Reading the interface between an antibody Fv and CutA

The target is CutA, a divalent-cation tolerance protein from Alphaproteobacteria. Its site combines the faces of two helices, a stretch of beta strands and the neighboring loops.

Target sequence: MSDIAIVHATFASSEEAETIGRRMVEERIAACVNLLGPCTSIYRWQGKVETATEHRALFKTTPQLARELADQIAALHGYDLPVIEIWPAAAGDAVAGWIDDSTR

Starting Fv: VH: EVQLVQSGAEVKKPGSSVKVSCKASGGTFSKSSVSWVRQAPGQGLEWMGGIIPRLDITNYAQKFQGRVTITADESTSTAYMELSSLRSEDTAVYYCARFPLGPDKRTITSWGQGTLVTVSS VL: NFMLTQPHSVSESPGKTVTISCTRSSGSIYGNPVYWYQQRPGSAPTTVIYRNSERPSGVPDRFSGSIDSSSNSASLTISGLKTEDEADYYCQSEDSSLSYVVFGGGTKLTVL

Backbone model:
């Protein structure tokens, strides 16, 4: 098992998630992206509990690129305060090698 | 709050094109969506399409697909809508607007003042 | 694709209360926020309700908005009607899959 990083983000639309996802893979900042589809988000904002539909993506990259990937997603994201999370993870050595070879 | 200022009224002949500008001030132009909405005399509001400048994402309503082109210039914070092959039924007031999409709670809709485009022979 | 359906017109006397409905044809109104715009003749629309129930600064508290998931609809309620409230009212929502905006057909409010 070797260390990798997962970056999770939610987006306002599936088109936004796909466009940002494709760009991060094309730029070799992510090895791949999984577009997980819609979710229902429940959150507190300005004293009210609100509900909205969001679209999830999981990006896979190296631990060394995780912060740059998160920063690039934030720069492209349409929200003023996007929630972007980095999850440390492990994968089999062959998969981690492929991730390393597919990224900068 | 974003303020949107549009170019002035235009009179056009059938078959020609029109390009309307929408300059934004205040707020975050590049991260927001700019939409174009028209209203023919005595009619309701009709969404034509929109752009997210930073992502170069454009979406057009099916009715206008092939005749409308929406672009943006981030350096001047200006969006453009060009409508080609004009017909008399394209006579309308054209608005630009910034519509919040999804759970972005920090924005409310901002409307430009409108641009009257008259198509007459 | 979805549609938002509003009554063509409503009327009521000054001081009374009116409710304008906005029904979504497909997809859930739950999680897809609704906006309400007022438009007077010759003017651009202005926002009177955003995100289902919130009022922008300067909008009187006699304007209120709500949604009902069971009927898949939104409502704009105006109490204490004044003659200045006579206008066209539009609801608006989104298709989150396509970054696409849909307007209702509009409701003409007459204050008699």
């Amino acid at each position: 098992m070797s260390d990798i990083a997962i970056v999770h983000a939610t987006f306002a639309s599936s088109e936004e998630a796909e466009t940002i996802g494709r760009r991060m893979v094309e730029e070799r900042i992510a090895a791949c992206v999984n577009l997980l589809g819609p979710c229902t988000s429940i959150y507190r904002w300005q004293g009210k509990v609100e509900t909205a539909t969001e679209h999830r993506a999981l990006f896979k990259t190296t631990p060394q690129l995780a912060r740059e990937l998160a920063d690039q997603i934030a720069a492209l994201h349409g929200y003023d305060l996007p929630v972007i999370e980095i999850w440390p993870a492990a994968a089999g050595d062959a998969v981690a090698g492929w991730i390393d070879d597919s990224t900068r | 709050e974003v303020q949107l200022v549009q170019s002035g009224a235009e009179v056009k002949k059938p078959g020609s094109s029109v390009k309307v500008s929408c300059k934004a001030s205040g707020g975050t132009f590049s991260k927001s969506s700019v939409s174009w909405v028209r209203q023919a005399p005595g009619q309701g509001l009709e969404w034509m399409g929109g752009i997210i400048p930073r992502l170069d994402i454009t979406n057009y309503a099916q009715k206008f697909q092939g005749r409308v082109t929406i672009t943006a210039d981030e350096s001047t914070s200006t969006a453009y809508m060009e409508l080609s092959s004009l017909r008399s039924e394209d006579t309308a007031v054209y608005y630009c607007a910034r519509f919040p999409l999804g759970p972005d709670k920090r924005t409310i809709t901002s409307w430009g003042q409108g641009t009257l485009v008259t198509v007459s022979s | 694709n979805f549609m938002l359906t509003q009554p063509h017109s409503v009327s009521e006397s000054p001081g009374k209360t009116v409710t304008i409905s906005c029904t979504r044809s497909s997809g859930s109104i739950y999680g897809n926020p609704v906006y309400w715009y007022q438009q007077r003749p010759g003017s651009a629309p202005t926002t009177v309700i955003y995100r289902n129930s919130e009022r922008p600064s300067g909008v009187p508290d006699r304007f209120s908005g709500s949604i009902d998931s069971s009927s898949n609809s939104a409502s704009l309620t105006i109490s204490g009607l004044k003659t200045e409230d006579e206008a066209d009212y539009y609801c608006q929502s989104e298709d989150s899959s396509l970054s696409y905006v849909v307007f209702g057909g509009g409701t003409k409010l007459t204050v008699l």

Binder residues carry HC for heavy chain or LC for light chain, and unprefixed residues belong to CutA. Numbering runs sequentially along each chain, following no antibody scheme. All structures and outcomes here are computed, and none is measured in a laboratory. Each design is compared with the parent sequence, meaning the best so far.

We begin with HC T58Y + LC S99T. HC T58 only grazes E15, while LC S99 hydrogen-bonds to S13. Predicted binding is about the same, so the parent sequence stays. Threonine retains a hydroxyl and the bond to S13, and the tyrosine finds no lasting contact, which probably explains the tie.

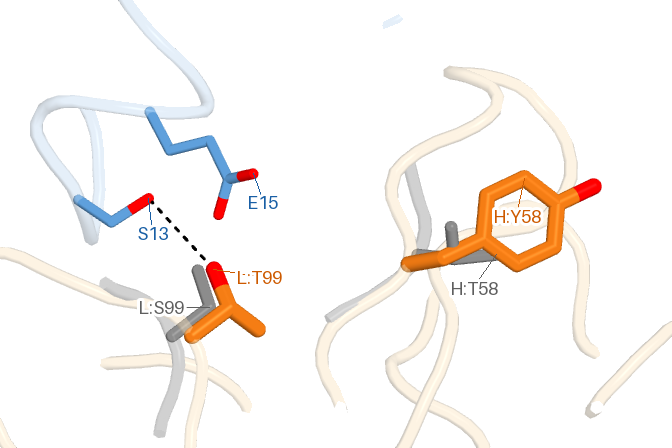
HC T58Y + LC S99T near S13 and E15, with old side chains in gray, new ones in orange and target residues in blue. Dashes in these pictures mark polar contacts in a single prediction; the discussion ignores those that don't recur across predictions.

HC D104Y replaces an aspartate that rests against Y79, close to the similarly charged D80. The calculation strongly favors this mutation, and it enters the parent sequence. The tyrosine contacts Y43, W45, Y79 and V83, and its backbone bonds to that of D80. Elsewhere, HC K105 gains a backbone bond to W45 and HC R54 a salt bridge to E16. The ring likely fills a hydrophobic patch while relieving charge repulsion.

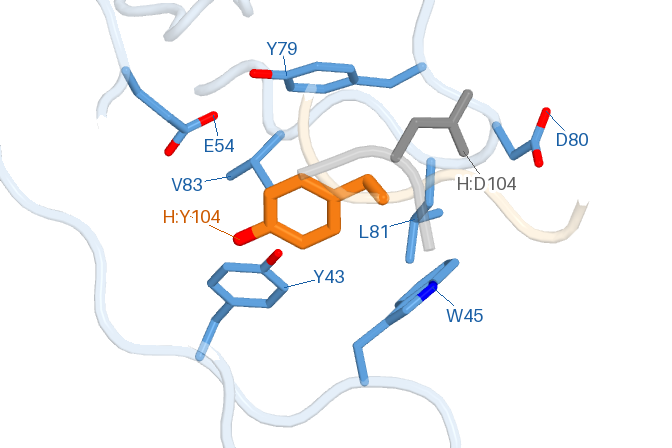
HC D104Y among Y43, W45, Y79, D80 and V83.

Consider HC L55Y + HC K105L. The original leucine lies against E16, T19, I20 and L76, and the lysine hydrogen-bonds with W45 and G78. This design is predicted to bind much worse and is dropped. HC Y55 bonds to E16 but leaves T19, HC L105 trades G78 for Y79, and HC R54 loses its salt bridge. Tyrosine may be too bulky for the helical surface, although either mutation could be responsible.

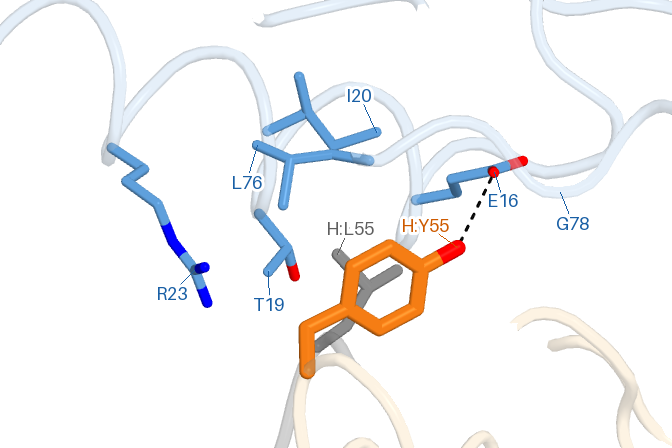
HC L55Y beside E16, T19, I20 and L76.

HC Y104D + LC G31L changes the tyrosine on the aromatic patch and a glycine whose backbone bonds to T53. The pair is strongly disfavored by the calculation. HC D104 gives up Y43, W45 and V83, whereas LC L31 keeps the T53 bonds and adds contact with T40. Given the earlier single mutation at HC 104, losing the ring is the likely cause.

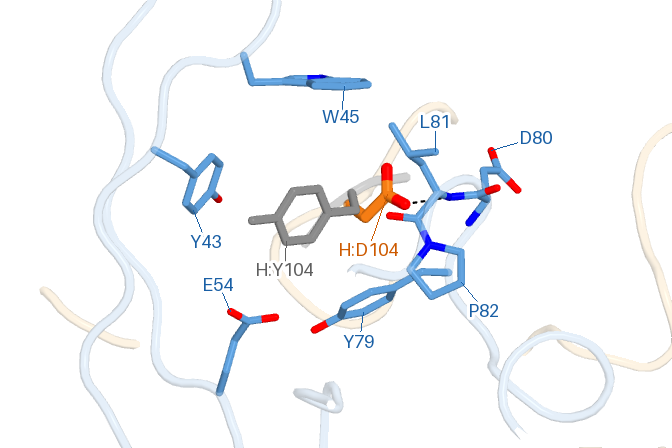
HC Y104D with Y43, W45, Y79 and D80.

In HC K105H + LC E54N, the lysine starts out bonded to W45 and G78, and the glutamate touches K48 while sitting near the acidic E50. The design is predicted to bind better, and both mutations are carried forward. HC H105 keeps the backbone bond to W45 and leans on Y79, while LC N54 hydrogen-bonds to E50. Ring packing and reduced repulsion are both plausible, but their shares cannot be separated.

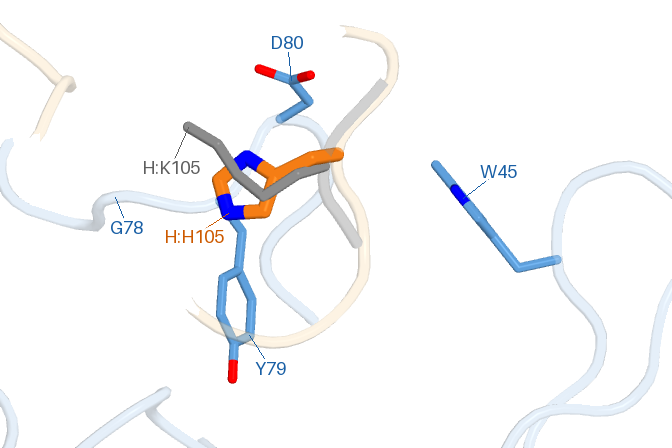
HC K105H near W45, G78, Y79 and D80.

HC Y104T puts a small neutral residue where tyrosine meets Y43, W45, Y79, L81 and V83. Predicted binding is far worse. Threonine bonds to the backbones of D80 and L81 but packs only against W45. Since it carries no charge, tyrosine's advantage appears to involve broad packing as well as the absence of an acid.

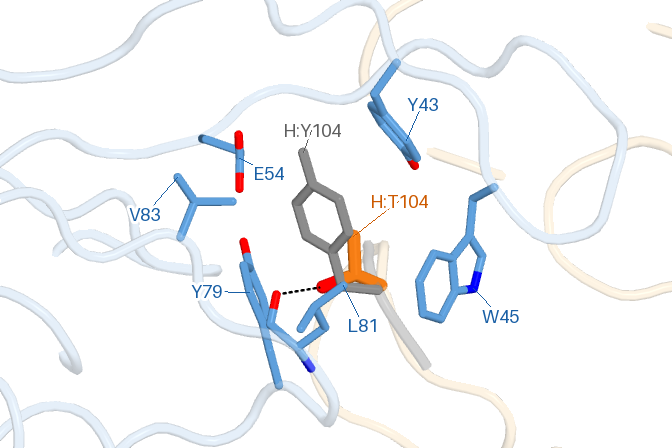
HC Y104T among Y43, W45, Y79, L81 and V83.

HC K31Q alters a lysine that hydrogen-bonds to the backbones of A74 and H77. The calculation disfavors it, so lysine stays. Glutamine bonds to the A75 backbone instead. A helix ends here, and its exposed carbonyls may suit a positive amine better than a neutral amide.

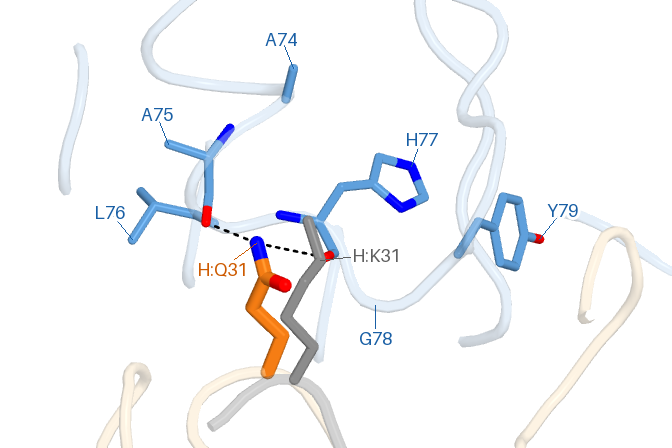
HC K31Q beside A74, A75, L76 and H77.

Nearby, HC R54I replaces an arginine that bonds to the A75 backbone and touches L76. This design is favored by the calculation and becomes the parent sequence. Isoleucine keeps the L76 contact, and its backbone bonds to R23. With the E16 salt bridge already absent, a compact hydrophobic side chain may serve better than a long, flexible, charged one.

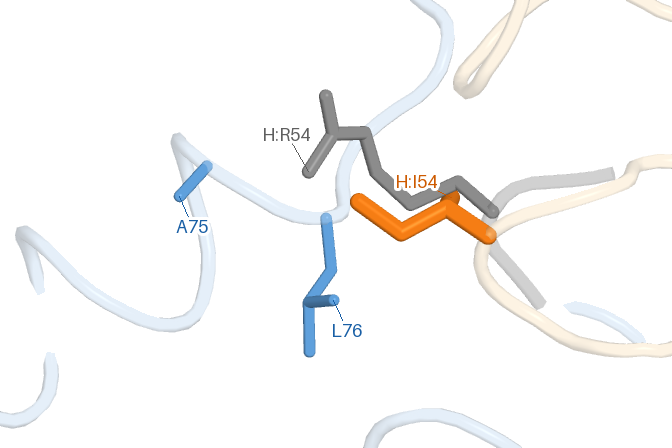
HC R54I next to A75 and L76.

HC L55K + LC N54D introduces charges where leucine contacts T19, I20 and L76 and asparagine bonds to K48 and E50. The pair is predicted to bind much worse. Salt bridges do form, from HC K55 to E16 and from LC D54 to K48. However, the lysine lies against hydrophobic I20 and L76, and the aspartate sits near E50. Either cost could outweigh the new ion pairs.

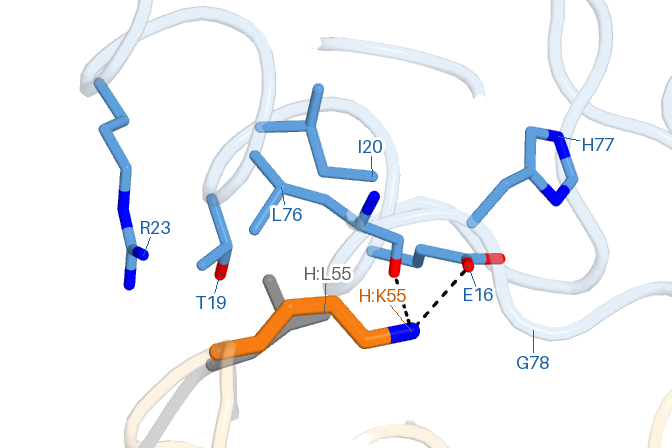
HC L55K with E16, I20, R23 and L76.

LC S97D changes a serine that bonds to S14 through its backbone. The calculation has no clear preference, and serine is retained. Aspartate makes backbone bonds with S14 and E15. Because these contacts use the main chain, the side chain may matter little.

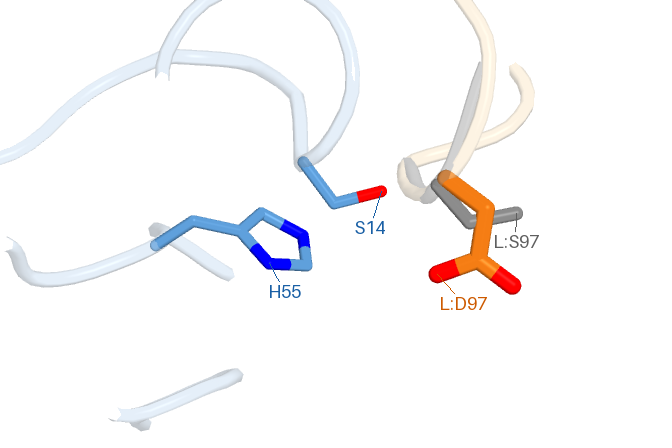
LC S97D near S14 and H55.

Now take HC P103L + LC N54Y. The proline nestles among Y43, A52, E54 and Y79, and the asparagine bonds to K48 and E50. The calculation strongly disfavors the combination. Leucine keeps proline's neighbors and tyrosine reaches W45, Q46, K48 and E50, but HC Y104 loses V83 and HC R106 no longer packs against D80. Removing proline may disturb the loop, though the LC mutation could contribute.

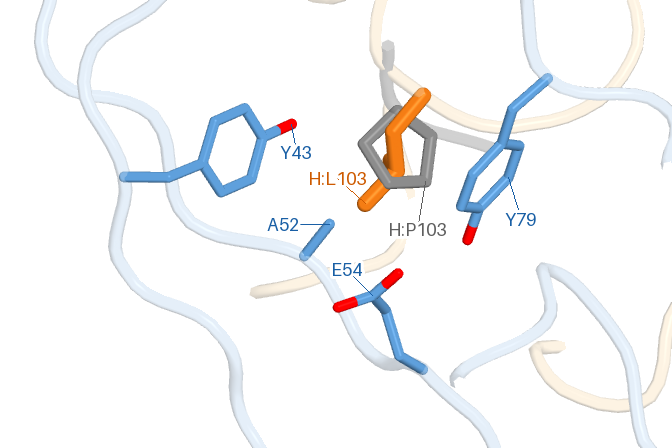
HC P103L among Y43, A52, E54 and Y79.

LC R51D reverses the charge of an arginine that forms a salt bridge with E50 and a hydrogen bond with Q46. It is predicted to bind far worse. Aspartate loses both partners, touching A52 and bonding to the T53 backbone instead, and contacts shift in both chains. The pairing with E50 probably helps position the Fv.

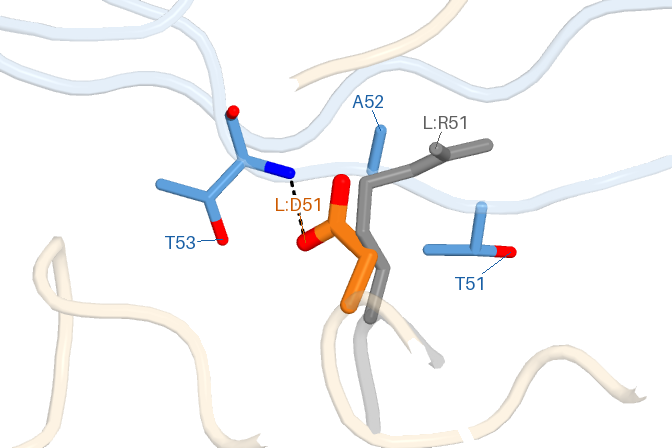
LC R51D near T51, A52 and T53, with the old binder overlaid on the new pose.

HC R106Y + LC R51Q replaces that same arginine along with one lying against W45 and D80. This design is heavily disfavored by the calculation. HC Y106 preserves the local contacts, but LC Q51 loses Q46 and E50, and LC G31 loses its bonds to T53. The resemblance to LC R51D points toward the missing salt bridge, without clearing the HC mutation.

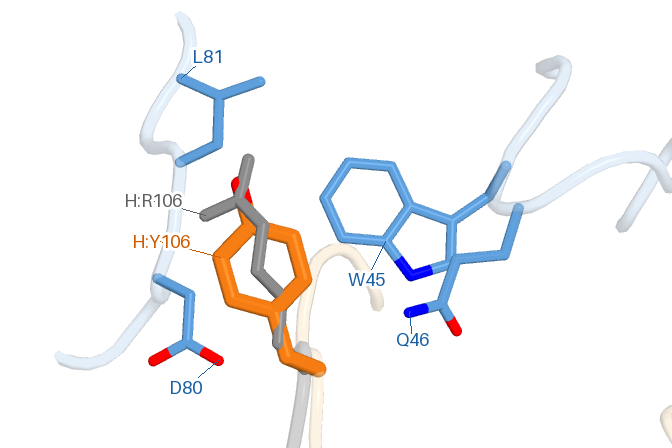
HC R106Y beside W45, Q46, D80 and L81.

HC P103Y changes only the proline that contacts Y43, A52, E54 and Y79. The result is predicted to bind much worse. Tyrosine keeps these neighbors and adds a bond to the T53 backbone, yet HC Y104 loses V83, and HC R106 loses its packing with W45 and D80. As with leucine, the cost seems to fall on nearby residues, suggesting that proline shapes the loop.

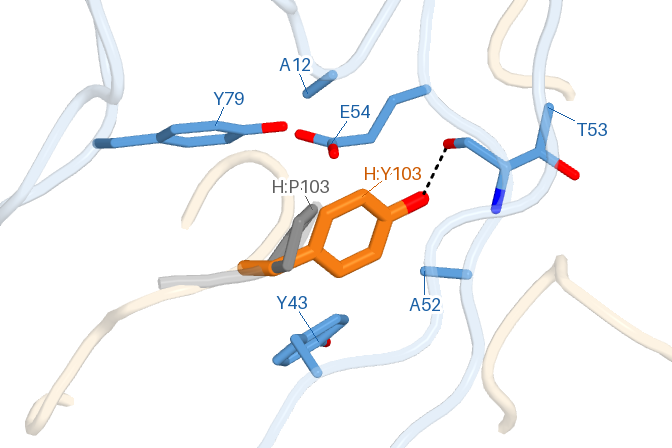
HC P103Y with Y43, A52, T53, E54 and Y79.

HC I57A shortens an isoleucine resting on E15 and T19. The calculation disfavors the mutation, and it is set aside. Alanine scarcely reaches E15 and misses T19, so lost packing is the likely reason.

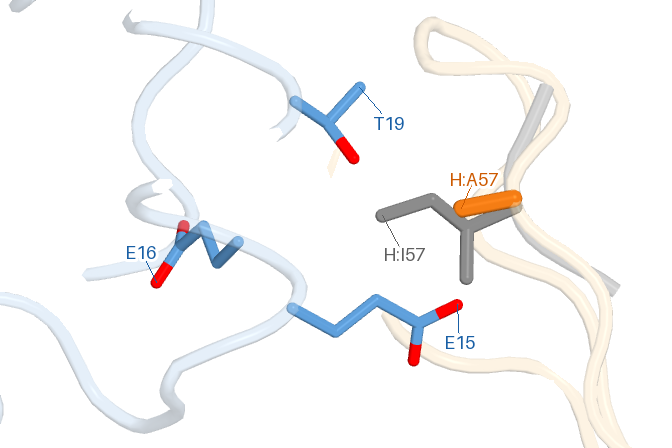
HC I57A near E15, E16 and T19.

The best design overall carries HC R54I + HC D104Y + HC K105H + LC E54N. It is predicted to bind far better than the start, with a confidently modelled interface.

Final Fv: VH: EVQLVQSGAEVKKPGSSVKVSCKASGGTFSKSSVSWVRQAPGQGLEWMGGIIPILDITNYAQKFQGRVTITADESTSTAYMELSSLRSEDTAVYYCARFPLGPYHRTITSWGQGTLVTVSS VL: NFMLTQPHSVSESPGKTVTISCTRSSGSIYGNPVYWYQQRPGSAPTTVIYRNSNRPSGVPDRFSGSIDSSSNSASLTISGLKTEDEADYYCQSEDSSLSYVVFGGGTKLTVL

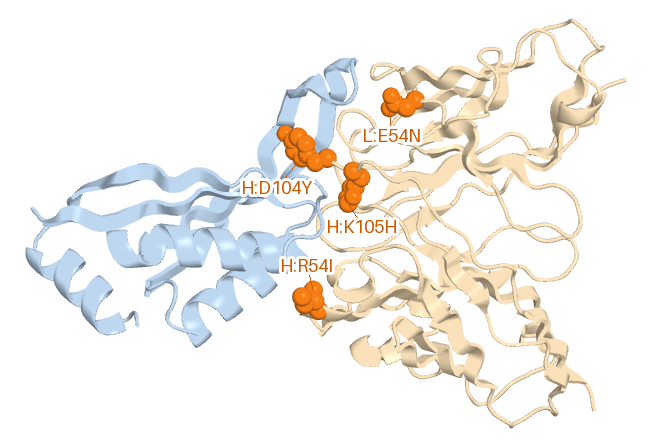
The final complex, with CutA in pale blue, the Fv in pale orange and side chains that differ from the start as orange spheres.

What does CutA want from a binder? Above all, the predictions favor tyrosine at HC 104, covering Y43, W45, Y79 and V83, with proline beside it at HC 103. Along the helices they favor aliphatic side chains at HC 54 and HC 57, and lysine at HC 31 for the backbone carbonyls. Near E50 they favor arginine at LC 51. Leucine at HC 55, histidine at HC 105 and neutral asparagine at LC 54 are also preferred, though only on the evidence of paired mutations.

The predictions argue against small residues at HC 104 or HC 57, bulky ones at HC 103, and probably acids near E50 or D80. They also caution against trusting an added hydrogen bond or salt bridge when it comes with lost packing or an awkwardly placed charge.